# Shaping a Minibinder Against a GCN5-like N-Acetyltransferase

The target was a GCN5-like N-acetyltransferase from Pseudomonadota, a member of an enzyme family that transfers acetyl groups from acetyl-CoA to amines.

Target sequence: MNIALESPRQAEVIRLIDELDAYQKPLYPPESHHGIDIDSLSQPNVLFAVVRDQLGTAVGCGAMVLQPEFGEIKRMFVRPANRGGGIAMRLLATLEKEAKARACPRFVLETGVSQPEALALYARAGYAKCGPFGGYADDPLSVFMQKDAA

Starting minibinder, 64 residues: SKKEILRILMQIWYELIAFIPDIKEYYKSIGDEEGFKKWLSFYLAFRKFTIDFAKENNLNLSSQ

Backbone model:
Amino acid sequence: MNIALESPRQAEVIRLIDELDAYQKPLYPPESHHGIDIDSLSQPNVLFAVVRDQLGTAVGCGAMVLQPEFGEIKRMFVRPANRGGGIAMRLLATLEKEAKARACPRFVLETGVSQPEALALYARAGYAKCGPFGGYADDPLSVFMQKDAA
Amino acid sequence: SKKEILRILMQIWYELIAFIPDIKEYYKSIGDEEGFKKWLSFYLAFRKFTIDFAKENNLNLSSQ
């Protein structure tokens, strides 16, 4: 497995993001499905990482969206068949390293209360629960977590 | 206006973070660690000013 910063503007990566969104299709109407944020993920303040297997196939991705106060982790996904072996932890560490290289002072994220695998991953990585950050409202269905970069 | 000032500060900030790896490499290539530390101190002061300006004027950094 190789993990590196890449452009999100690749057909293979767009398909991977579509797979992530497909887990949410039953929860949202089709008109709310979008390649979000390919334009947003392509902005200069976004560090986008891709996980590739030995054949060079994209099997996971994640983003660190840099802002003056913090970097926000978004779009973390590893295909189910490729989960295990610490890939998600390695992806997170890569994003943190790249953000630290740009003097990012802390990392933040939001995830749903019913996401126990995600909560366990971030707890193992040293994240702790916190209040809402940025423009997020206090939402009982959301868990906010943070970790100092230093 | 204070919204326009924040927008300009954020434009500058975006440019500065894009340059950090290049600035670090430049100072490494000439063997000047103190030069990089001075540059980084400037960047951190600019970042703090931008954050404080938004806070003091009840503006949201994440609203563009």

The site on the target brought together strand residues L66 and Q67, the following loop residues P68 and E69, and N45 from another loop. It also took in the helical residue R102 and the loop from A103 to P105. The binder met this surface with two helices and a C-terminal loop.

All structures and outcomes were computational predictions, with nothing measured in a laboratory. Each trial made one mutation in the best binder so far, called the parent, and was judged against it.

## Trial 1: R47E

With R47E, predicted binding weakened sharply. In the binder's second helix, R47 had rested against target P68 and P105 and hydrogen-bonded to the backbone of target A103. Glutamate is shorter, carries the opposite charge and cannot donate such a bond, any of which may have mattered. The variant could not be placed reliably on the target, and arginine was kept.

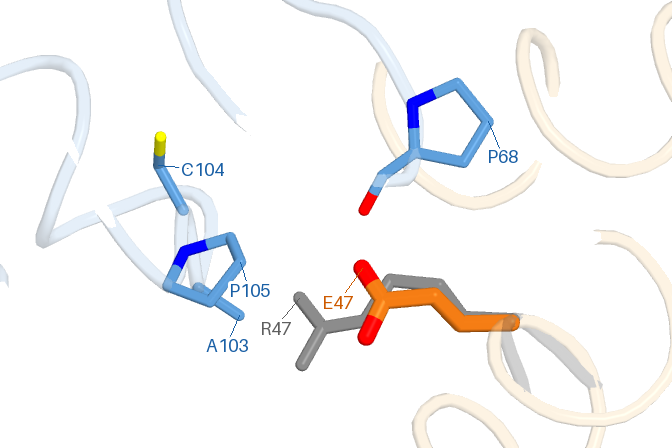
R47E laid onto the parent's pose, with the old side chain gray, the new one orange, and target P68, A103, C104 and P105 blue. The close-ups each come from a single predicted structure, whose polar contacts are dashed; the text counts only contacts that most of the models share.

## Trial 2: I20R

When I20R was modeled, the complex was destabilized. I20, in the binder's first helix, had leaned on target R102. Arginine preserved that contact, reached target A103 and hydrogen-bonded to the backbone of target A101. Placing a positive charge beside R102 plausibly cost more than these additions returned, and the mutation was dropped.

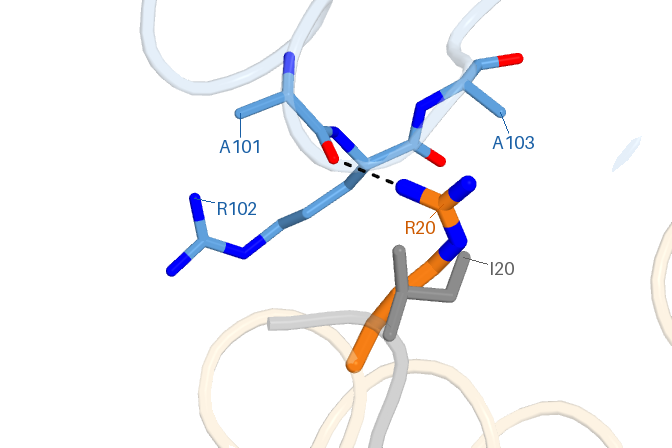
I20R beside target A101, R102 and A103.

## Trial 3: P21Q

Within the binder, P21Q greatly decreased predicted affinity. The first-helix proline had touched target R102, whereas the glutamine variant had no dependable bound arrangement. Because proline restricts the backbone and often bends a helix, it may have supplied a local shape as well as a contact. Proline stayed.

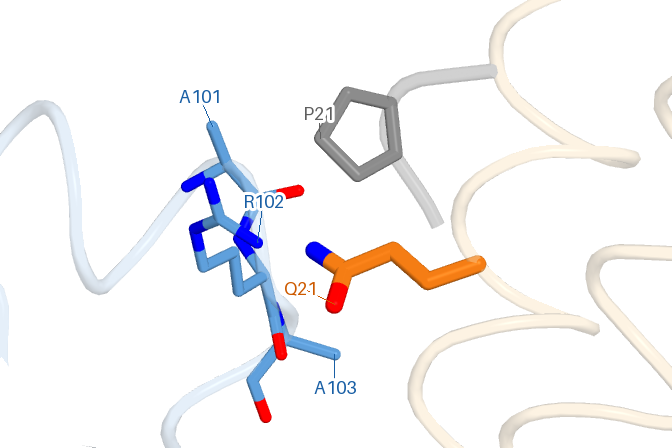
P21Q laid onto the parent's pose, near target A101, R102 and A103.

## Trial 4: R47I

Once R47I was engineered in, the binder was predicted to be a much looser partner. No trustworthy pose emerged to replace the one in which arginine met target P68, P105 and the A103 backbone. Isoleucine can cover a proline ring, but lacks arginine's reach and hydrogen-bond donors. Together with R47E, this suggested a need for the long, donor-tipped side chain, which was retained.

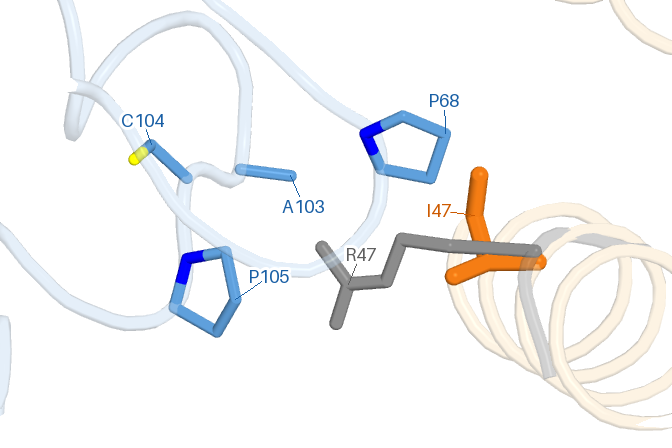
R47I with target P68, A103, C104 and P105.

## Trial 5: Y43W

With Y43W, computed binding weakened. The second-helix tyrosine had lain against target A103; tryptophan instead hydrogen-bonded to the backbone of target R102. Binder I17 also gained contact with target R102, and binder S62 with target G134. These gains did not explain the decline, although the larger ring may have fitted less comfortably. The starting design remained the parent.

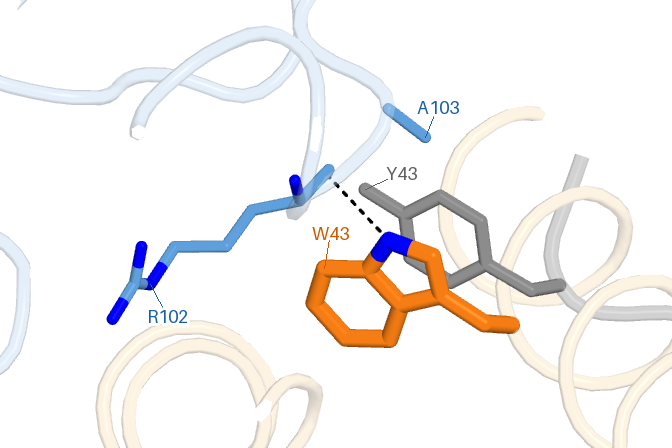
Y43W next to target R102 and A103.

## Trial 6: Y14R

When Y14R was modeled, the complex was stabilized. Both side chains met target N45 from the first helix, but the surrounding contacts shifted. Binder W13 gained target N45, binder I17 gained target R102, and binder A18 gained target P44. Meanwhile, binder Y43 and R47 lost their contacts with target A103 and P105, respectively.

A flexible, polar side chain may have suited the asparagine better than a rigid ring, letting the first helix settle against the target. The variant became the parent.

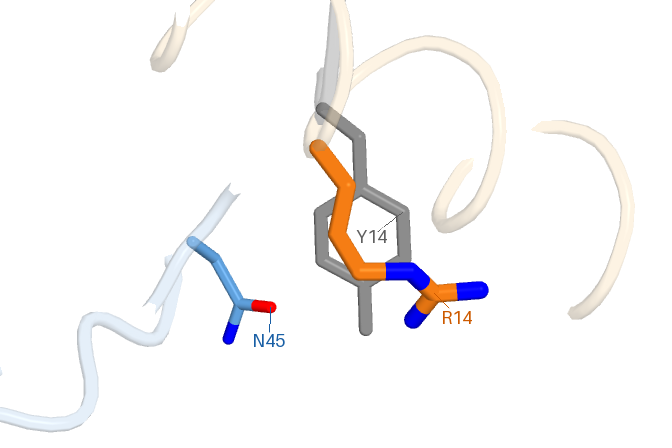
Y14R alongside target N45.

## Trial 7: W13F

Within the binder, W13F increased predicted affinity. Tryptophan had spanned target N45, L66, Q67 and P68 from the first helix. Phenylalanine gave up N45 but held the rest, and binder R47 regained target P105. The smaller aromatic ring probably covered this patch with less crowding. W13F was carried forward with Y14R.

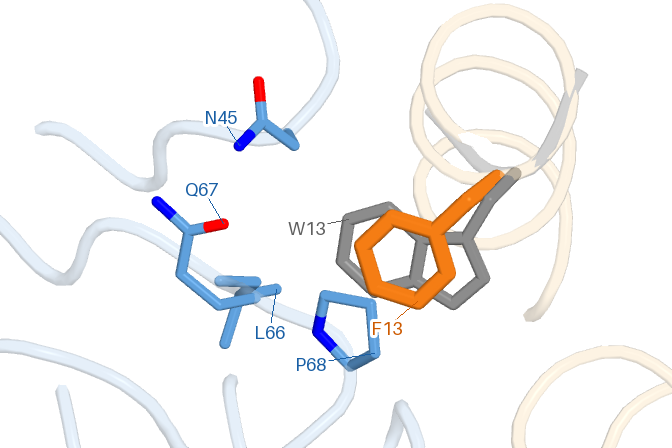
W13F with target N45, L66, Q67 and P68.

## Trial 8: M10R

Carrying M10R, the binder was expected to be a far looser partner. The first-helix methionine had lain against target P68, while arginine found no lasting contact. A flexible, nonpolar side chain suits the face of a proline ring, and a charged one presumably favored solvent instead. The parent was unchanged.

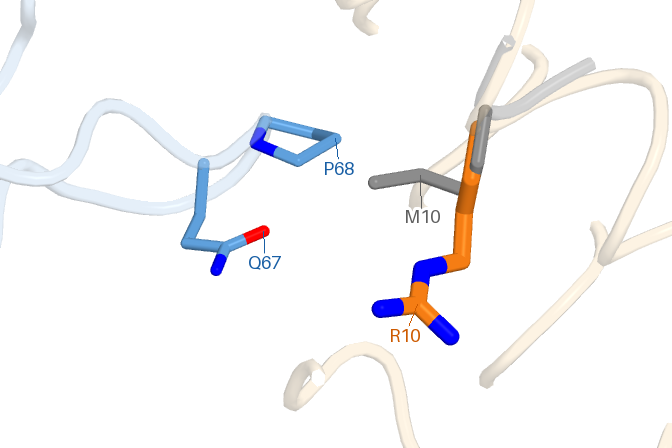
M10R near target Q67 and P68.

## Trial 9: F13I

With F13I, predicted binding weakened. Where phenylalanine had covered target L66, Q67 and P68, isoleucine reached only P68, and binder I17 lost target N45. Hydrophobicity alone appeared insufficient, since a short, branched side chain cannot spread across a surface as a flat ring does. Phenylalanine was kept.

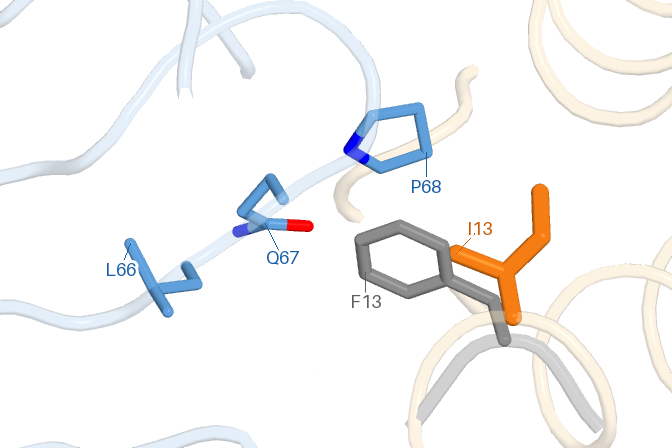
F13I facing target L66, Q67 and P68.

## Trial 10: R14K

When R14K was modeled, the complex was essentially unaffected. Lysine maintained arginine's contact with target N45 and added a hydrogen bond to target Q43. The two long, positive side chains seemed interchangeable, perhaps because a surface hydrogen bond largely replaces one with water. The parent kept arginine.

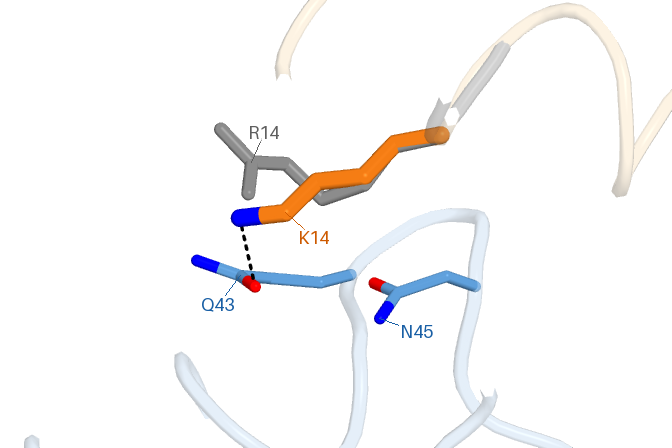
R14K beside target Q43 and N45.

## Trial 11: L44I

Within the binder, L44I decreased computed affinity. The second-helix leucine had only grazed target A103, and isoleucine made no consistent contact. So small a loss hardly explained the result; branching closer to the backbone may have disturbed the helix or its packing. Leucine stayed.

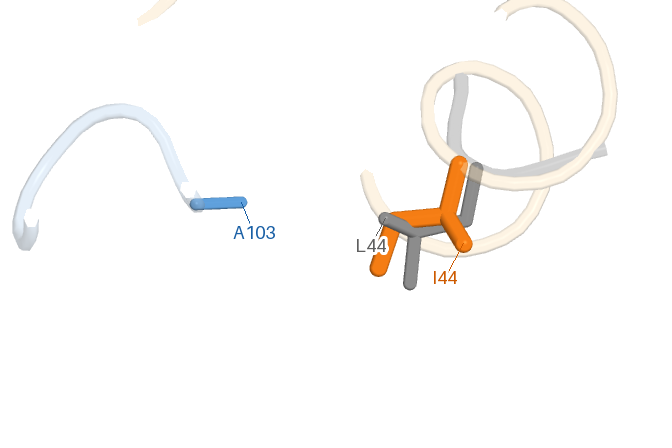
L44I near target A103.

## Trial 12: R14L

Once R14L was introduced, the binder was predicted to be a much looser partner. Leucine touched target N45 just as arginine had, so the contacts offered no explanation. Since arginine and lysine both fared better than leucine or tyrosine, a flexible chain with a positive tip was the likely preference beside this polar loop. The mutation was discarded.

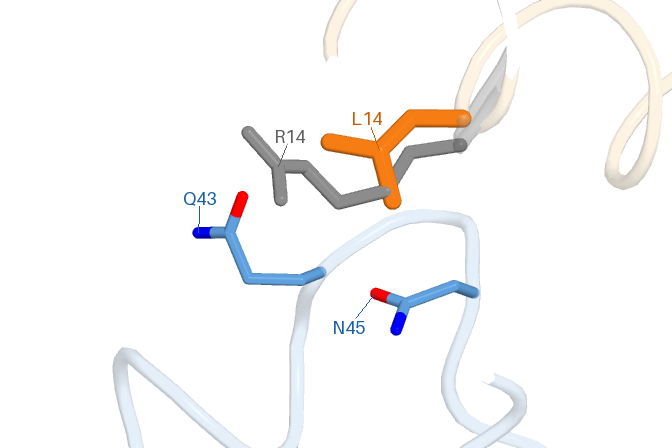
R14L with target Q43 and N45.

## Trial 13: I17V

With I17V, predicted binding improved. The first-helix isoleucine had contacted target N45, L66 and R102; valine retained N45 and L66 and released R102. Removing one carbon preserved the branched, nonpolar character and may have eased a tight fit. I17V joined W13F and Y14R in the new parent.

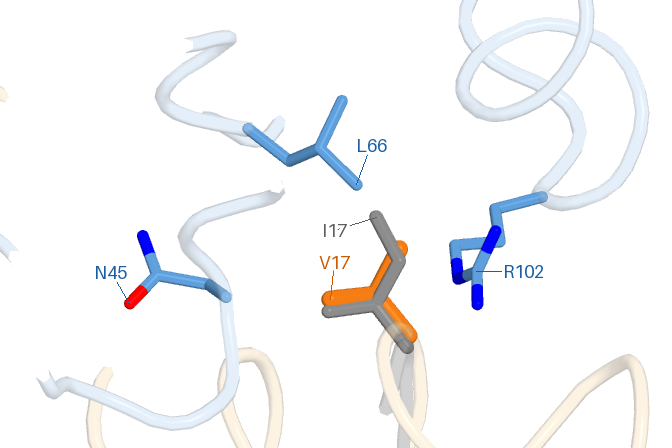
I17V among target N45, L66 and R102.

## Trial 14: L40M

When L40M was modeled, the stability of the complex hardly changed. Leucine and methionine each just brushed target A103 from the second helix. This marginal position apparently accepted either nonpolar side chain, and the mutation was not adopted.

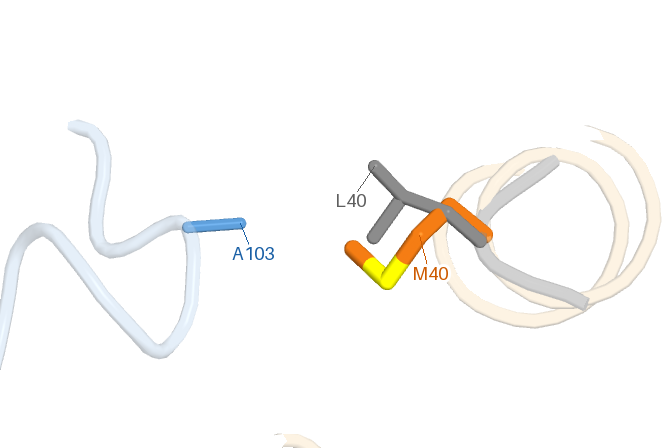
L40M next to target A103.

## Trial 15: F13Q

Within the binder, F13Q lowered predicted affinity. Glutamine kept the contact with target P68 but lost phenylalanine's contacts with target L66 and Q67. Its narrow, polar side chain seemed a poor substitute for a broad aromatic face, so the parent stood.

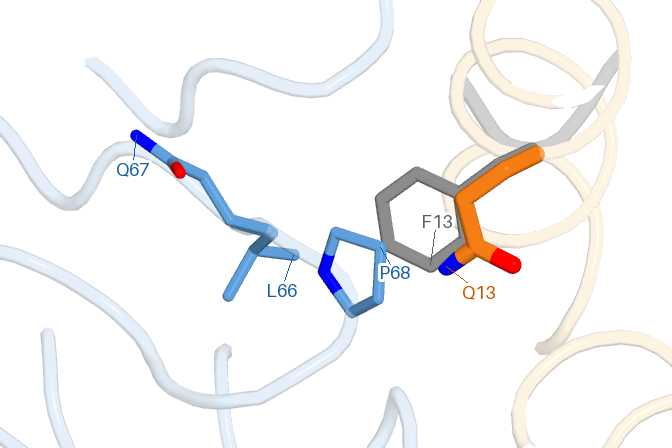
F13Q opposite target L66, Q67 and P68.

## Trial 16: F13A

Bearing F13A, the binder was expected to be a far looser partner. Phenylalanine's coverage of target L66, Q67 and P68 shrank to a faint touch on P68, and L61 in the binder's loop lost P68 too. The ring may therefore have helped seat other parts of the binder around that proline. It was retained.

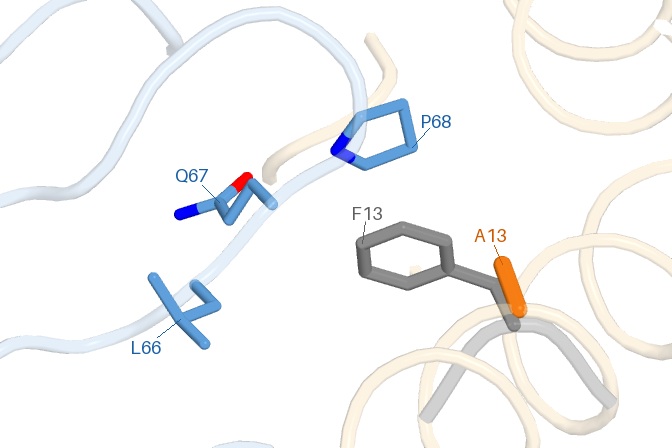
F13A with target L66, Q67 and P68.

## Trial 17: K55D

With K55D, computed binding held about steady. Neither lysine nor aspartate made a persistent target contact from this second-helix position, which probably explained why reversing the charge mattered so little. The parent kept lysine.

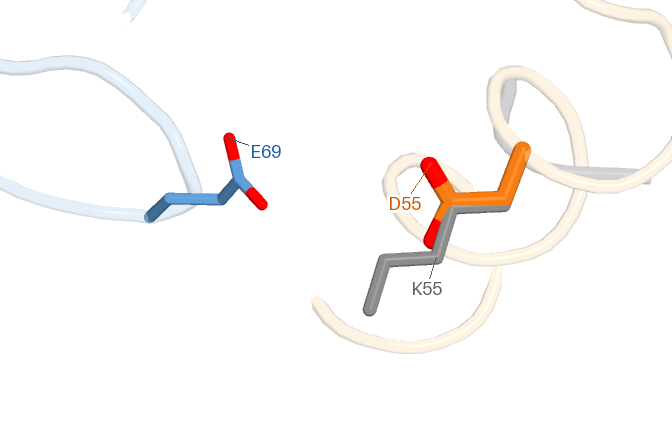
K55D shown with target E69.

## Trial 18: V17A

When V17A was modeled, the complex was destabilized. Valine had nestled against target N45 and L66, whereas alanine only skimmed target L66 and R102. Taken with I17V, this suggested a size optimum, with isoleucine too bulky and alanine too small to fill the space. Valine stayed.

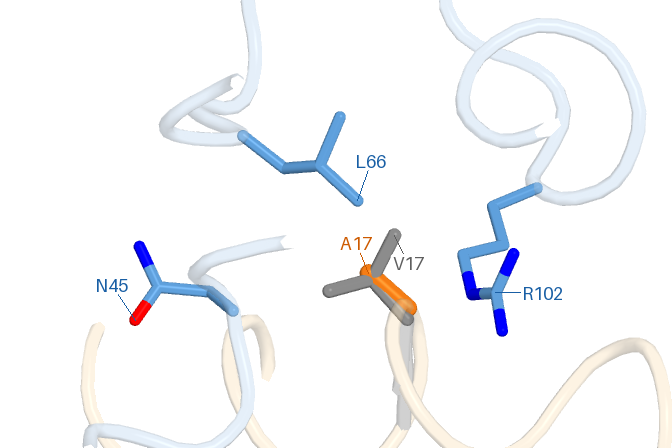
V17A beside target N45, L66 and R102.

## Trial 19: F13I

Within the binder that now carried V17, F13I greatly decreased predicted affinity. Isoleucine lost target L66 and Q67 and scarcely reached target P68, while binder V17 gained target R102. The penalty was larger than in trial 9, perhaps because the smaller neighbor one helical turn away left the interface more dependent on the ring. The mutation was not kept.

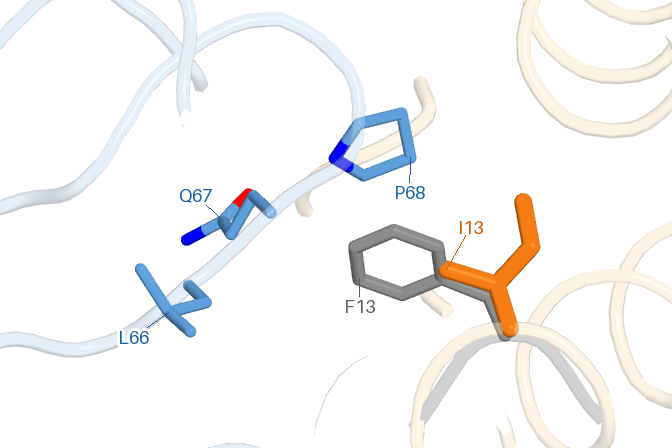
F13I shown against target L66, Q67 and P68.

## The resulting design: W13F, Y14R and I17V

The best design arose in trial 13. Its modeled interface was confident, and it was predicted to bind far better than the starting design.

Final sequence: SKKEILRILMQIFRELVAFIPDIKEYYKSIGDEEGFKKWLSFYLAFRKFTIDFAKENNLNLSSQ

Binder M10, F13, R47, I51 and L61 surrounded target P68, with I51 and L61 also meeting target E69. Along the binder's first helix, R14 and V17 lay against target N45, E15 and A18 against target P44, and I20 and P21 against target R102. In the binder's loop, S62 touched target G134 and hydrogen-bonded to the backbone of target G135.

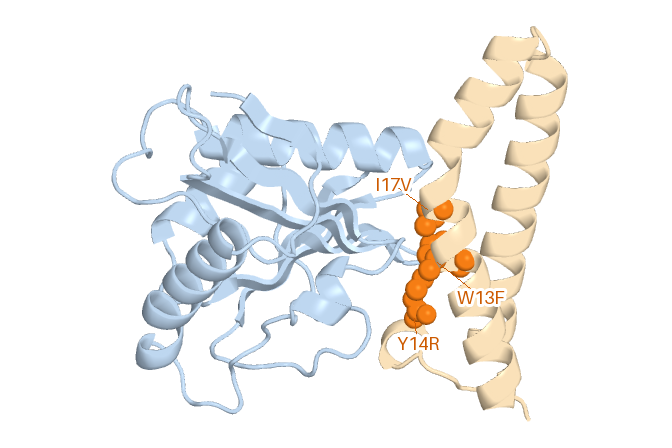
The whole final complex, with the target pale blue, the binder pale orange, and the side chains changed by W13F, Y14R and I17V as orange spheres.

## What this target wanted from a binder

The predictions favored nonpolar cover for target P68 and the adjoining strand. At binder position 13, phenylalanine served best, ahead of the larger tryptophan and of isoleucine, glutamine or alanine. At position 10, methionine was much preferred to arginine. Binder position 47 favored arginine, able to lie along target P68 and P105 while bonding to the A103 backbone; glutamate and isoleucine were both very costly.

Beside target N45, the predictions favored arginine or lysine at binder position 14, with leucine especially to be avoided, and the intermediate bulk of valine at position 17. Facing target R102, they favored keeping binder I20 and P21 over arginine and glutamine, respectively. Binder positions 40 and 55 tolerated the mutations tried, but Y43W and L44I were disfavored despite lying at the margin. Throughout, side-chain size and chemistry were better guides to predicted binding than added contacts or hydrogen bonds alone.